Nanobody variants against a DUF3576 domain-containing protein

The target is a DUF3576 domain-containing protein from Alphaproteobacteria.

Target sequence: MLGSGPRATAPDAGIGVNAFLWRASLDTLSFMPLEQIDPFGGVIITDWYANPEAPEERFKATVYVLDSRLRADALSVQLFRQARNPSTGDWTDVVVDQGTRIQVENAILTRARQMRISQLPGS

Starting nanobody, numbered sequentially: EVQLVESGGGLVQAGGSLRLFCAASGFTISNAFMAWLRQAPGKRREWVAMITDDGRTAYADSVKDRFTISRDNAKNTVSLQMNSLKPEDTAIYFCAAVLAGPRDDSSLEVHWGQGTQVTVSS

Folding the sequences together gives this model.
């Protein structure tokens, strides 16, 4: 991740990650436990989460924030879904509906834009 | 001016514990994501632990279950409790704050402390 020396003398150098998309991603996925967070790479990786109302399936997400600007193409979400085999108790991969990924991406974008508006003067 | 000052480093025997502190000034940590990173001699700086402004944490695999990051918003400090220390934990430990920058694009910015040495003897 950090292959170069520290930037202690350049504290104002932006990293290529939009703050509203970053914060909105964490907030939108707040119900999921976190496995790894890397603000320098713009990466958020959740652990598996099973909704208590549907415990036989679980989801994992990886979120990439790819640009310093608040734009739809600066956000990329990967979703993973597994179902528990009732006979063995093993988890197996299942297809994630493409509409689900789009819904998550749109939720993040909407929240990010709302956060930006609420922090601007005269918002 | 944003400043981060680490303390609590020192020499400790393997299996021992240390607690690092990071004091922030020039901003309140309540809205920042705070992190600890470390750099061993001849190696790249690696992240160790991160805590979000709402208290969620993530850890590098090499320290999981041994280290605990916490924040104290009232004192404007972050700490790293390091238990079961190993010689491979020997490094300079840096505190970092990740915040929104002041510009309209609101890119994330990272502010660094100067580091505190941790040495774990076998």
């Amino acid at each position: 991740m950090l292959g170069s020396g520290p930037r202690a003398t350049a504290p104002d150098a932006g990293i290529g990650v939009n703050a509203f998309l970053w914060r909105a991603s964490l907030d939108t996925l707040s119900f999921m436990p976190l496995e790894q967070i890397d603000p320098f790479g713009g990466v958020i990786i959740t652990d598996w989460y099973a909704n208590p109302e549907a415990p036989e399936e679980r989801f994992k997400a990886t979120v990439y924030v790819l640009d310093s600007r608040l734009r739809a193409d600066a956000l990329s979400v990967q979703l993973f879904r597994q179902a528990r085999n009732p006979s063995t108790g093993d988890w197996t991969d299942v297809v994630v509906d493409q509409g689900t990924r789009i819904q998550v991406e749109n939720a993040i974008l909407t929240r990010a834009r709302q956060m930006r508006i609420s922090q601007l003067p005269g918002s | 001016e944003v400043q981060l000052v680490e303390s609590g480093g020192g020499l400790v025997q393997a299996g021992g514990s240390l607690r690092l502190f990071c004091a922030a000034s020039g901003f309140t940590i309540s809205n920042a994501f705070m992190a600890w990173l470390r750099q061993a001699p001849g190696k790249r700086r690696e992240w160790v632990a991160m805590i979000t402004d709402d208290g969620r944490t993530a850890y590098a695999d090499s320290v999981k279950d041994r280290f605990t990051i916490s924040r104290d918003n009232a004192k404007n400090t972050v700490s790293l409790q390091m238990n079961s220390l190993k010689p491979e934990d020997t490094a300079i430990y840096f505190c970092a704050a990740v915040l929104a920058g002041p510009r309209d694009d609101s890119s994330l910015e990272v502010h660094w402390g100067q580091g505190t040495q941790v040495t774990v003897s076998s």

Every structure and every effect on binding described here is a computational prediction, not an experimental measurement.

The first variant is S106I, in CDR3. The binder's Ser106 lies against target Phe20 and shares a backbone hydrogen bond with target Ala19. The variant scores below the starting design, which remains the parent. It has no reliable modelled pose, so the cause is uncertain, but a bulky, branched side chain may fit poorly where the two backbones meet.

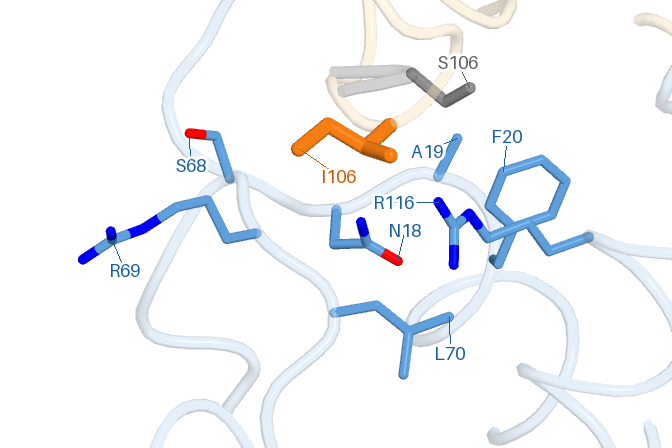
S106I near target Asn18, Ala19, Phe20 and Ser68, with the old side chain in gray, the new one in orange and target residues in blue. Here and below, any dashes link polar atoms that lie close in one sampled model; the text follows the consensus of the predictions, so the two can differ.

S106L/E109Y replaces the same serine along with CDR3 Glu109, which only grazes the target loop from Pro11 to Gly14. The calculation strongly disfavors the pair, and it is dropped. No dependable complex emerges. A large hydrophobic residue at 106 is again a suspect, though this variant alone cannot separate the replacements.

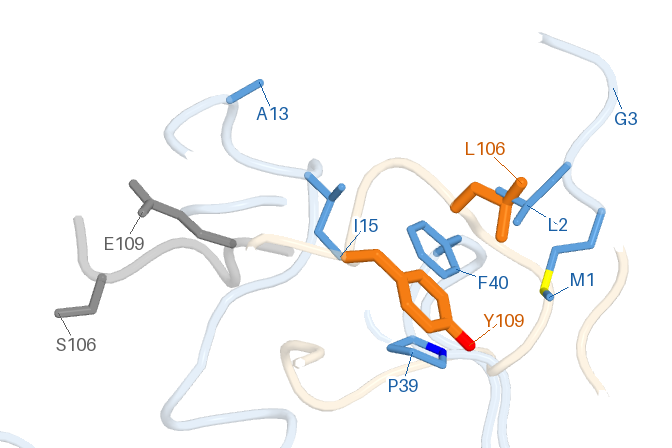
S106L/E109Y laid onto the parent's pose, with target residues including Ala13, Ile15, Pro39 and Phe40.

E109Y alone changes that loosely engaged glutamate and leaves Ser106 in place. Predicted affinity is higher, and this becomes the parent. Tyr109 rests on target Ala13 and Gly14 and hydrogen-bonds to the Gly14 backbone. Such small residues leave the main chain exposed, which probably suits a flat ring. The result also points to S106L as the liability in the preceding pair.

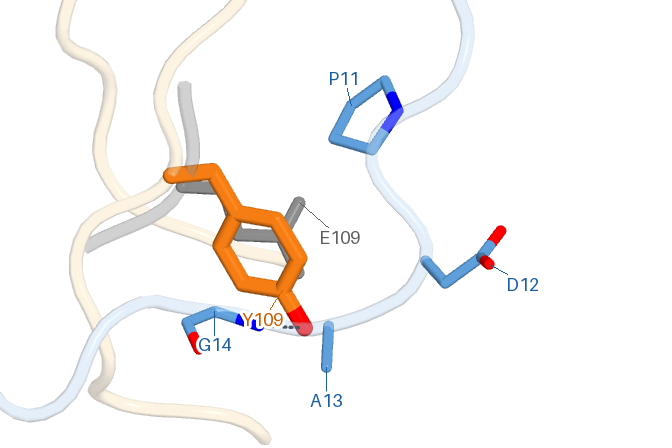
E109Y beside target Pro11, Asp12, Ala13 and Gly14.

R103K keeps a positive charge at a CDR3 position where arginine leans on target Pro121. The predicted effect is neutral, so the parent stays. Lys103 makes no lasting contact with the target, suggesting that the contact with the proline contributes little.

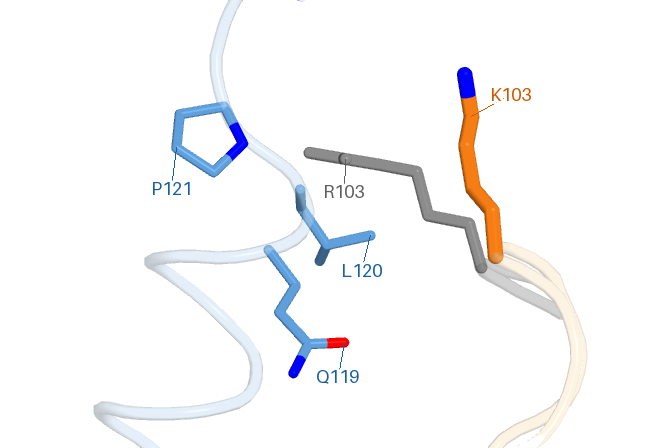
R103K near target Gln119, Leu120 and Pro121.

Y109N puts a small amide in place of the tyrosine that covers target Ala13 and Gly14 and bonds to the Gly14 backbone. It scores far below the parent and is set aside. The binder cannot be placed with confidence. Asparagine can form hydrogen bonds, but presumably cannot make up for the ring's broad surface.

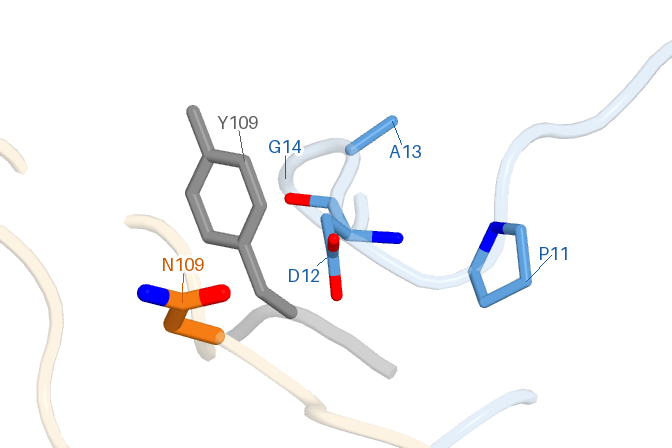
Y109N beside the target loop from Pro11 to Gly14.

G101N/R103E alters two CDR3 residues: Gly101, which has no consistent partner, and Arg103, which meets target Pro121. The variant scores about level with the parent and is not kept. Neither new side chain settles on the target. Nearby, binder Asp105 takes over the contact with target Phe20 from Ser106, which also loses hydrogen bonds to target Asn18 and the Ser68 backbone. Even charge reversal at 103 appears tolerable in this pairing.

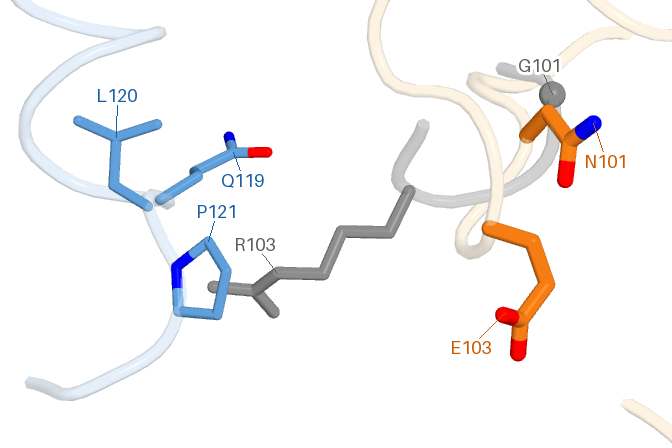
G101N/R103E with target Gln119, Leu120 and Pro121.

D53Q, in CDR2, replaces an aspartate that forms a salt bridge with target Arg23. The modelled interface improves, and the replacement is carried forward. Gln53 lies along Arg23 and hydrogen-bonds to target Asp27, while binder Arg56 gains hydrogen bonds to the target backbone at Leu29 and Met32. With both a positive and a negative target residue close by, a longer, neutral amide may be a better match than an acid.

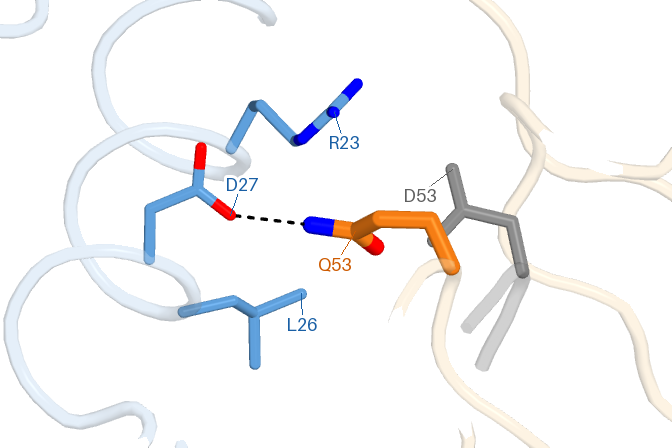
D53Q near target Arg23, Leu26 and Asp27.

Q53D/Y109K restores aspartate where glutamine meets target Arg23 and Asp27, and puts lysine where tyrosine covers target Ala13 and Gly14. Predicted affinity is much lower, and the parent is retained. The model offers no trustworthy arrangement. The reversal probably gives up the earlier gain and losing the ring may add to the cost, but their shares are unknown.

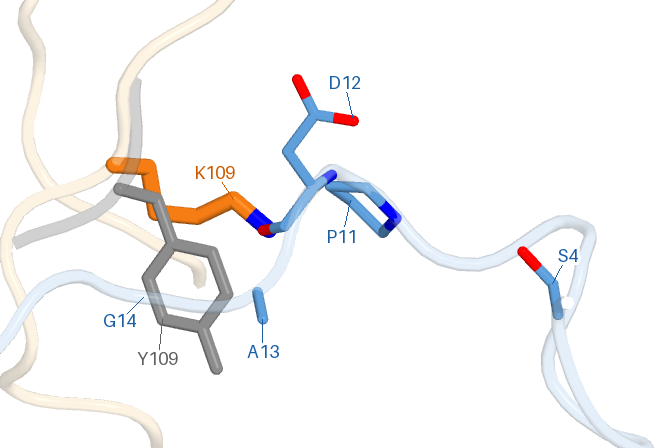
Y109K with target Ser4 and Pro11 to Gly14.

Y109L exchanges the same tyrosine, seated on target Ala13 and Gly14, for an aliphatic side chain. The predicted effect is strongly negative, so Tyr109 stays. There is no credible pose to inspect. Taken with the asparagine variant, this suggests that neither hydrophobicity nor polarity alone can stand in for tyrosine's shape and reach.

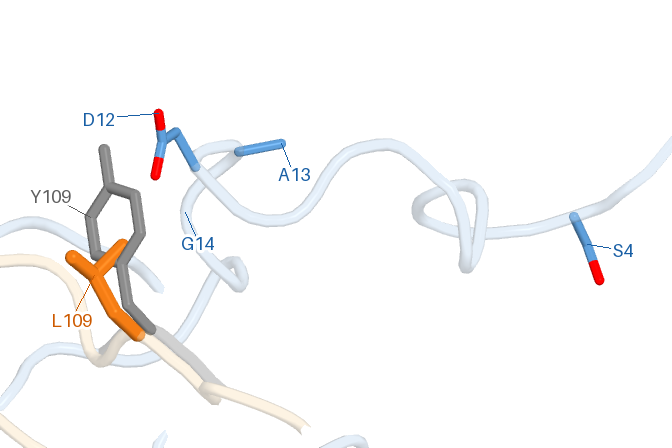
Y109L near target Ser4, Asp12, Ala13 and Gly14.

R56Y/L108I changes a residue in each of CDR2 and CDR3. Arg56 hydrogen-bonds to the target backbone at Leu26, Leu29 and Met32 and lies against Ser30 and Leu34. Binder Leu108 pairs its backbone with target Ile15 and Val17, and nestles among those residues, Ala19 and Trp22. The variant is heavily disfavored by the calculation and is discarded. Its binding mode is unresolved. Tyrosine cannot reproduce arginine's spread of hydrogen-bond donors, and isoleucine branches close to the paired backbone, so either replacement could be responsible.

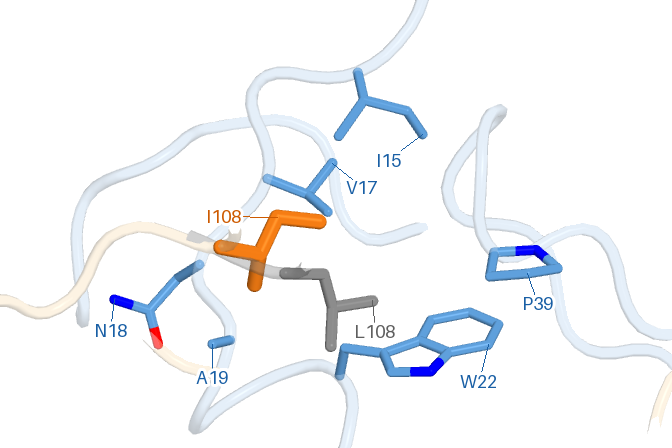
L108I among target Ile15, Val17, Ala19 and Trp22.

F33L, in CDR1, shrinks a side chain that contacts target Trp22, Leu26, Ile37 and Pro39. The variant scores above the parent and takes its place. Leu33 keeps only the contact with Ile37, so the contacts do not explain the gain. One possibility is that the ring crowds this hydrophobic patch.

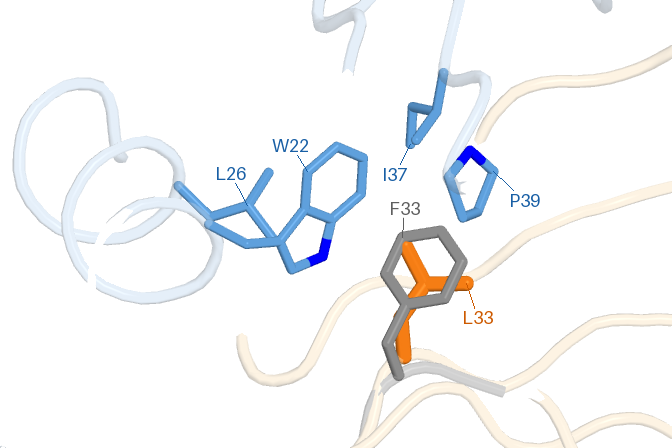
F33L with target Trp22, Leu26, Ile37 and Pro39.

L108S puts a small polar residue where leucine sits among target Ile15, Val17, Ala19 and Trp22. Predicted affinity is far lower, and the leucine is kept. The calculation finds no convincing complex. Serine could in principle make the same backbone hydrogen bonds, so the loss likely reflects the missing hydrophobic side chain.

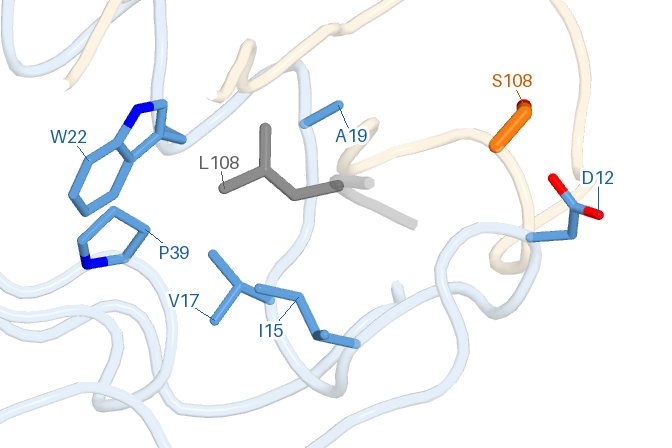
L108S laid onto the parent's pose, near target Ile15, Val17, Ala19 and Trp22.

D54A removes a CDR2 carboxylate that only brushes target Leu26 and Ser30. Predicted affinity is essentially unchanged, and the parent stands. Ala54 remains at the fringe, near Ser30. Binder Arg56 shifts hydrogen bonds from the target backbone at Leu26 and Leu29 to that at Ser30 and Phe31, and stops packing against Ser30. This stretch of target seems to offer the arginine alternatives of similar worth.

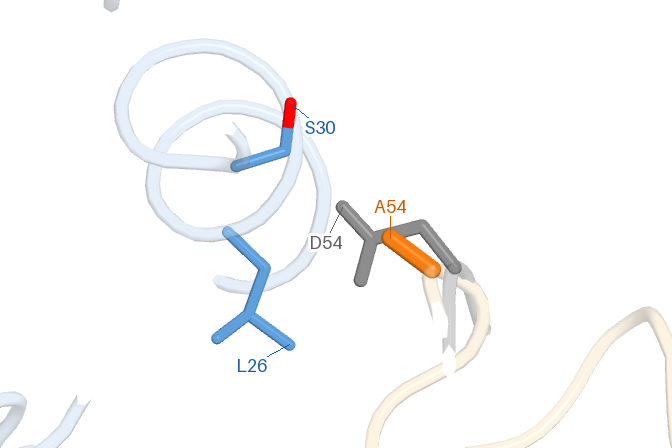
D54A beside target Leu26 and Ser30.

A58V/A100E enlarges two alanines with only glancing contacts: Ala58 in CDR2, near target Leu2 and Glu35, and Ala100 in CDR3, near target Ala19. The calculation favors this variant, and both replacements pass into the parent. Val58 fits against target Leu34, Glu35 and Ile37. Glu100 forms a salt bridge with target Arg23 and a hydrogen bond with target Gln119, while binder Met50 loses contact with target Pro39. Fuller packing along the target strand and a new charged partner for Arg23 are both plausible reasons, but neither is tested alone.

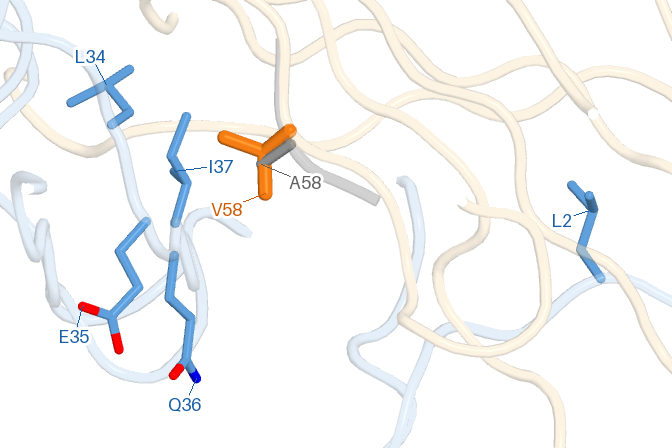
A58V with target Leu2 and Leu34 to Ile37.

N31S/V110K changes CDR1 Asn31, which scarcely reaches target Arg23, and CDR3 Val110, which presses against target Phe40. It scores far below the parent and is rejected. No well-defined pose results. Placing a charge against the phenylalanine seems the likelier cause, although a part for N31S cannot be excluded.

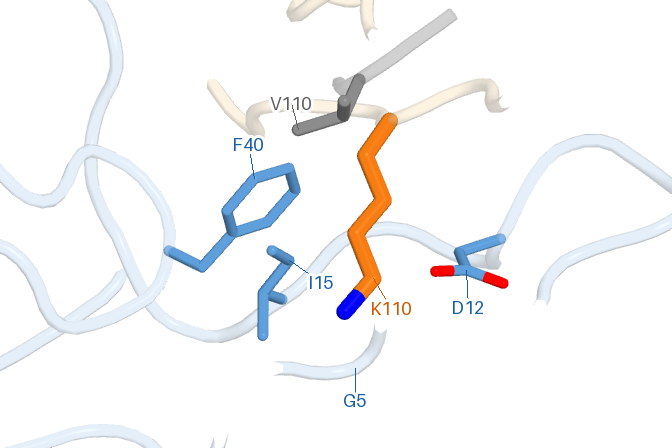
V110K near target Gly5, Asp12, Ile15 and Phe40.

The best design overall carries F33L/D53Q/A58V/A100E/E109Y. It scores far above the starting nanobody, and its interface is predicted with confidence.

Final sequence: EVQLVESGGGLVQAGGSLRLFCAASGFTISNALMAWLRQAPGKRREWVAMITQDGRTVYADSVKDRFTISRDNAKNTVSLQMNSLKPEDTAIYFCAAVLEGPRDDSSLYVHWGQGTQVTVSS

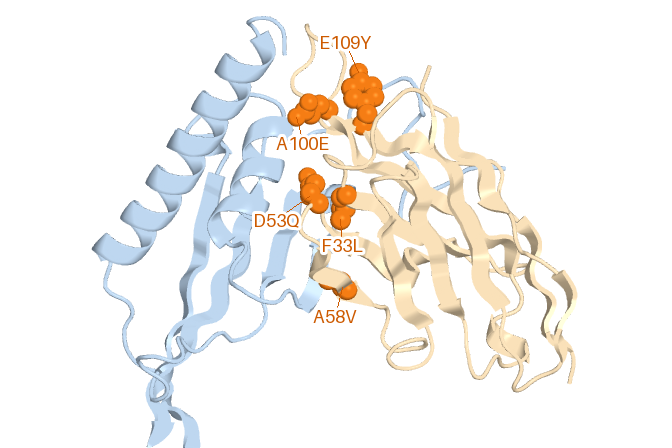
The whole final complex, with the target in pale blue, the binder in pale orange and the side chains that differ from the start as orange spheres.

For this target, the predictions favor a CDR3 that runs closely along the stretch from Ala13 to Phe20. That calls for a small polar serine at binder position 106, a leucine at 108 to fill the hydrophobic site by target Trp22, and a tyrosine at 109 to cover target Ala13 and Gly14. The target's Ile37, Pro39 and Phe40 form another hydrophobic surface, met in the model by binder Leu33, Trp47, Met50, Val58, Val98, Val110 and Trp112, with leucine preferred to phenylalanine at 33.

On the polar side, the favored design has a neutral amide at binder position 53, an arginine at 56 to donate hydrogen bonds to the target backbone, and an acid at 100 facing target Arg23, though the support for 56, 58, 100 and 110 comes from paired replacements. Binder positions 54, 101 and 103 appear tolerant of the changes tried. The predictions argue against bulky hydrophobic residues at 106, a small polar residue at 108, giving up the ring at 109 and, less certainly, a charge at 110.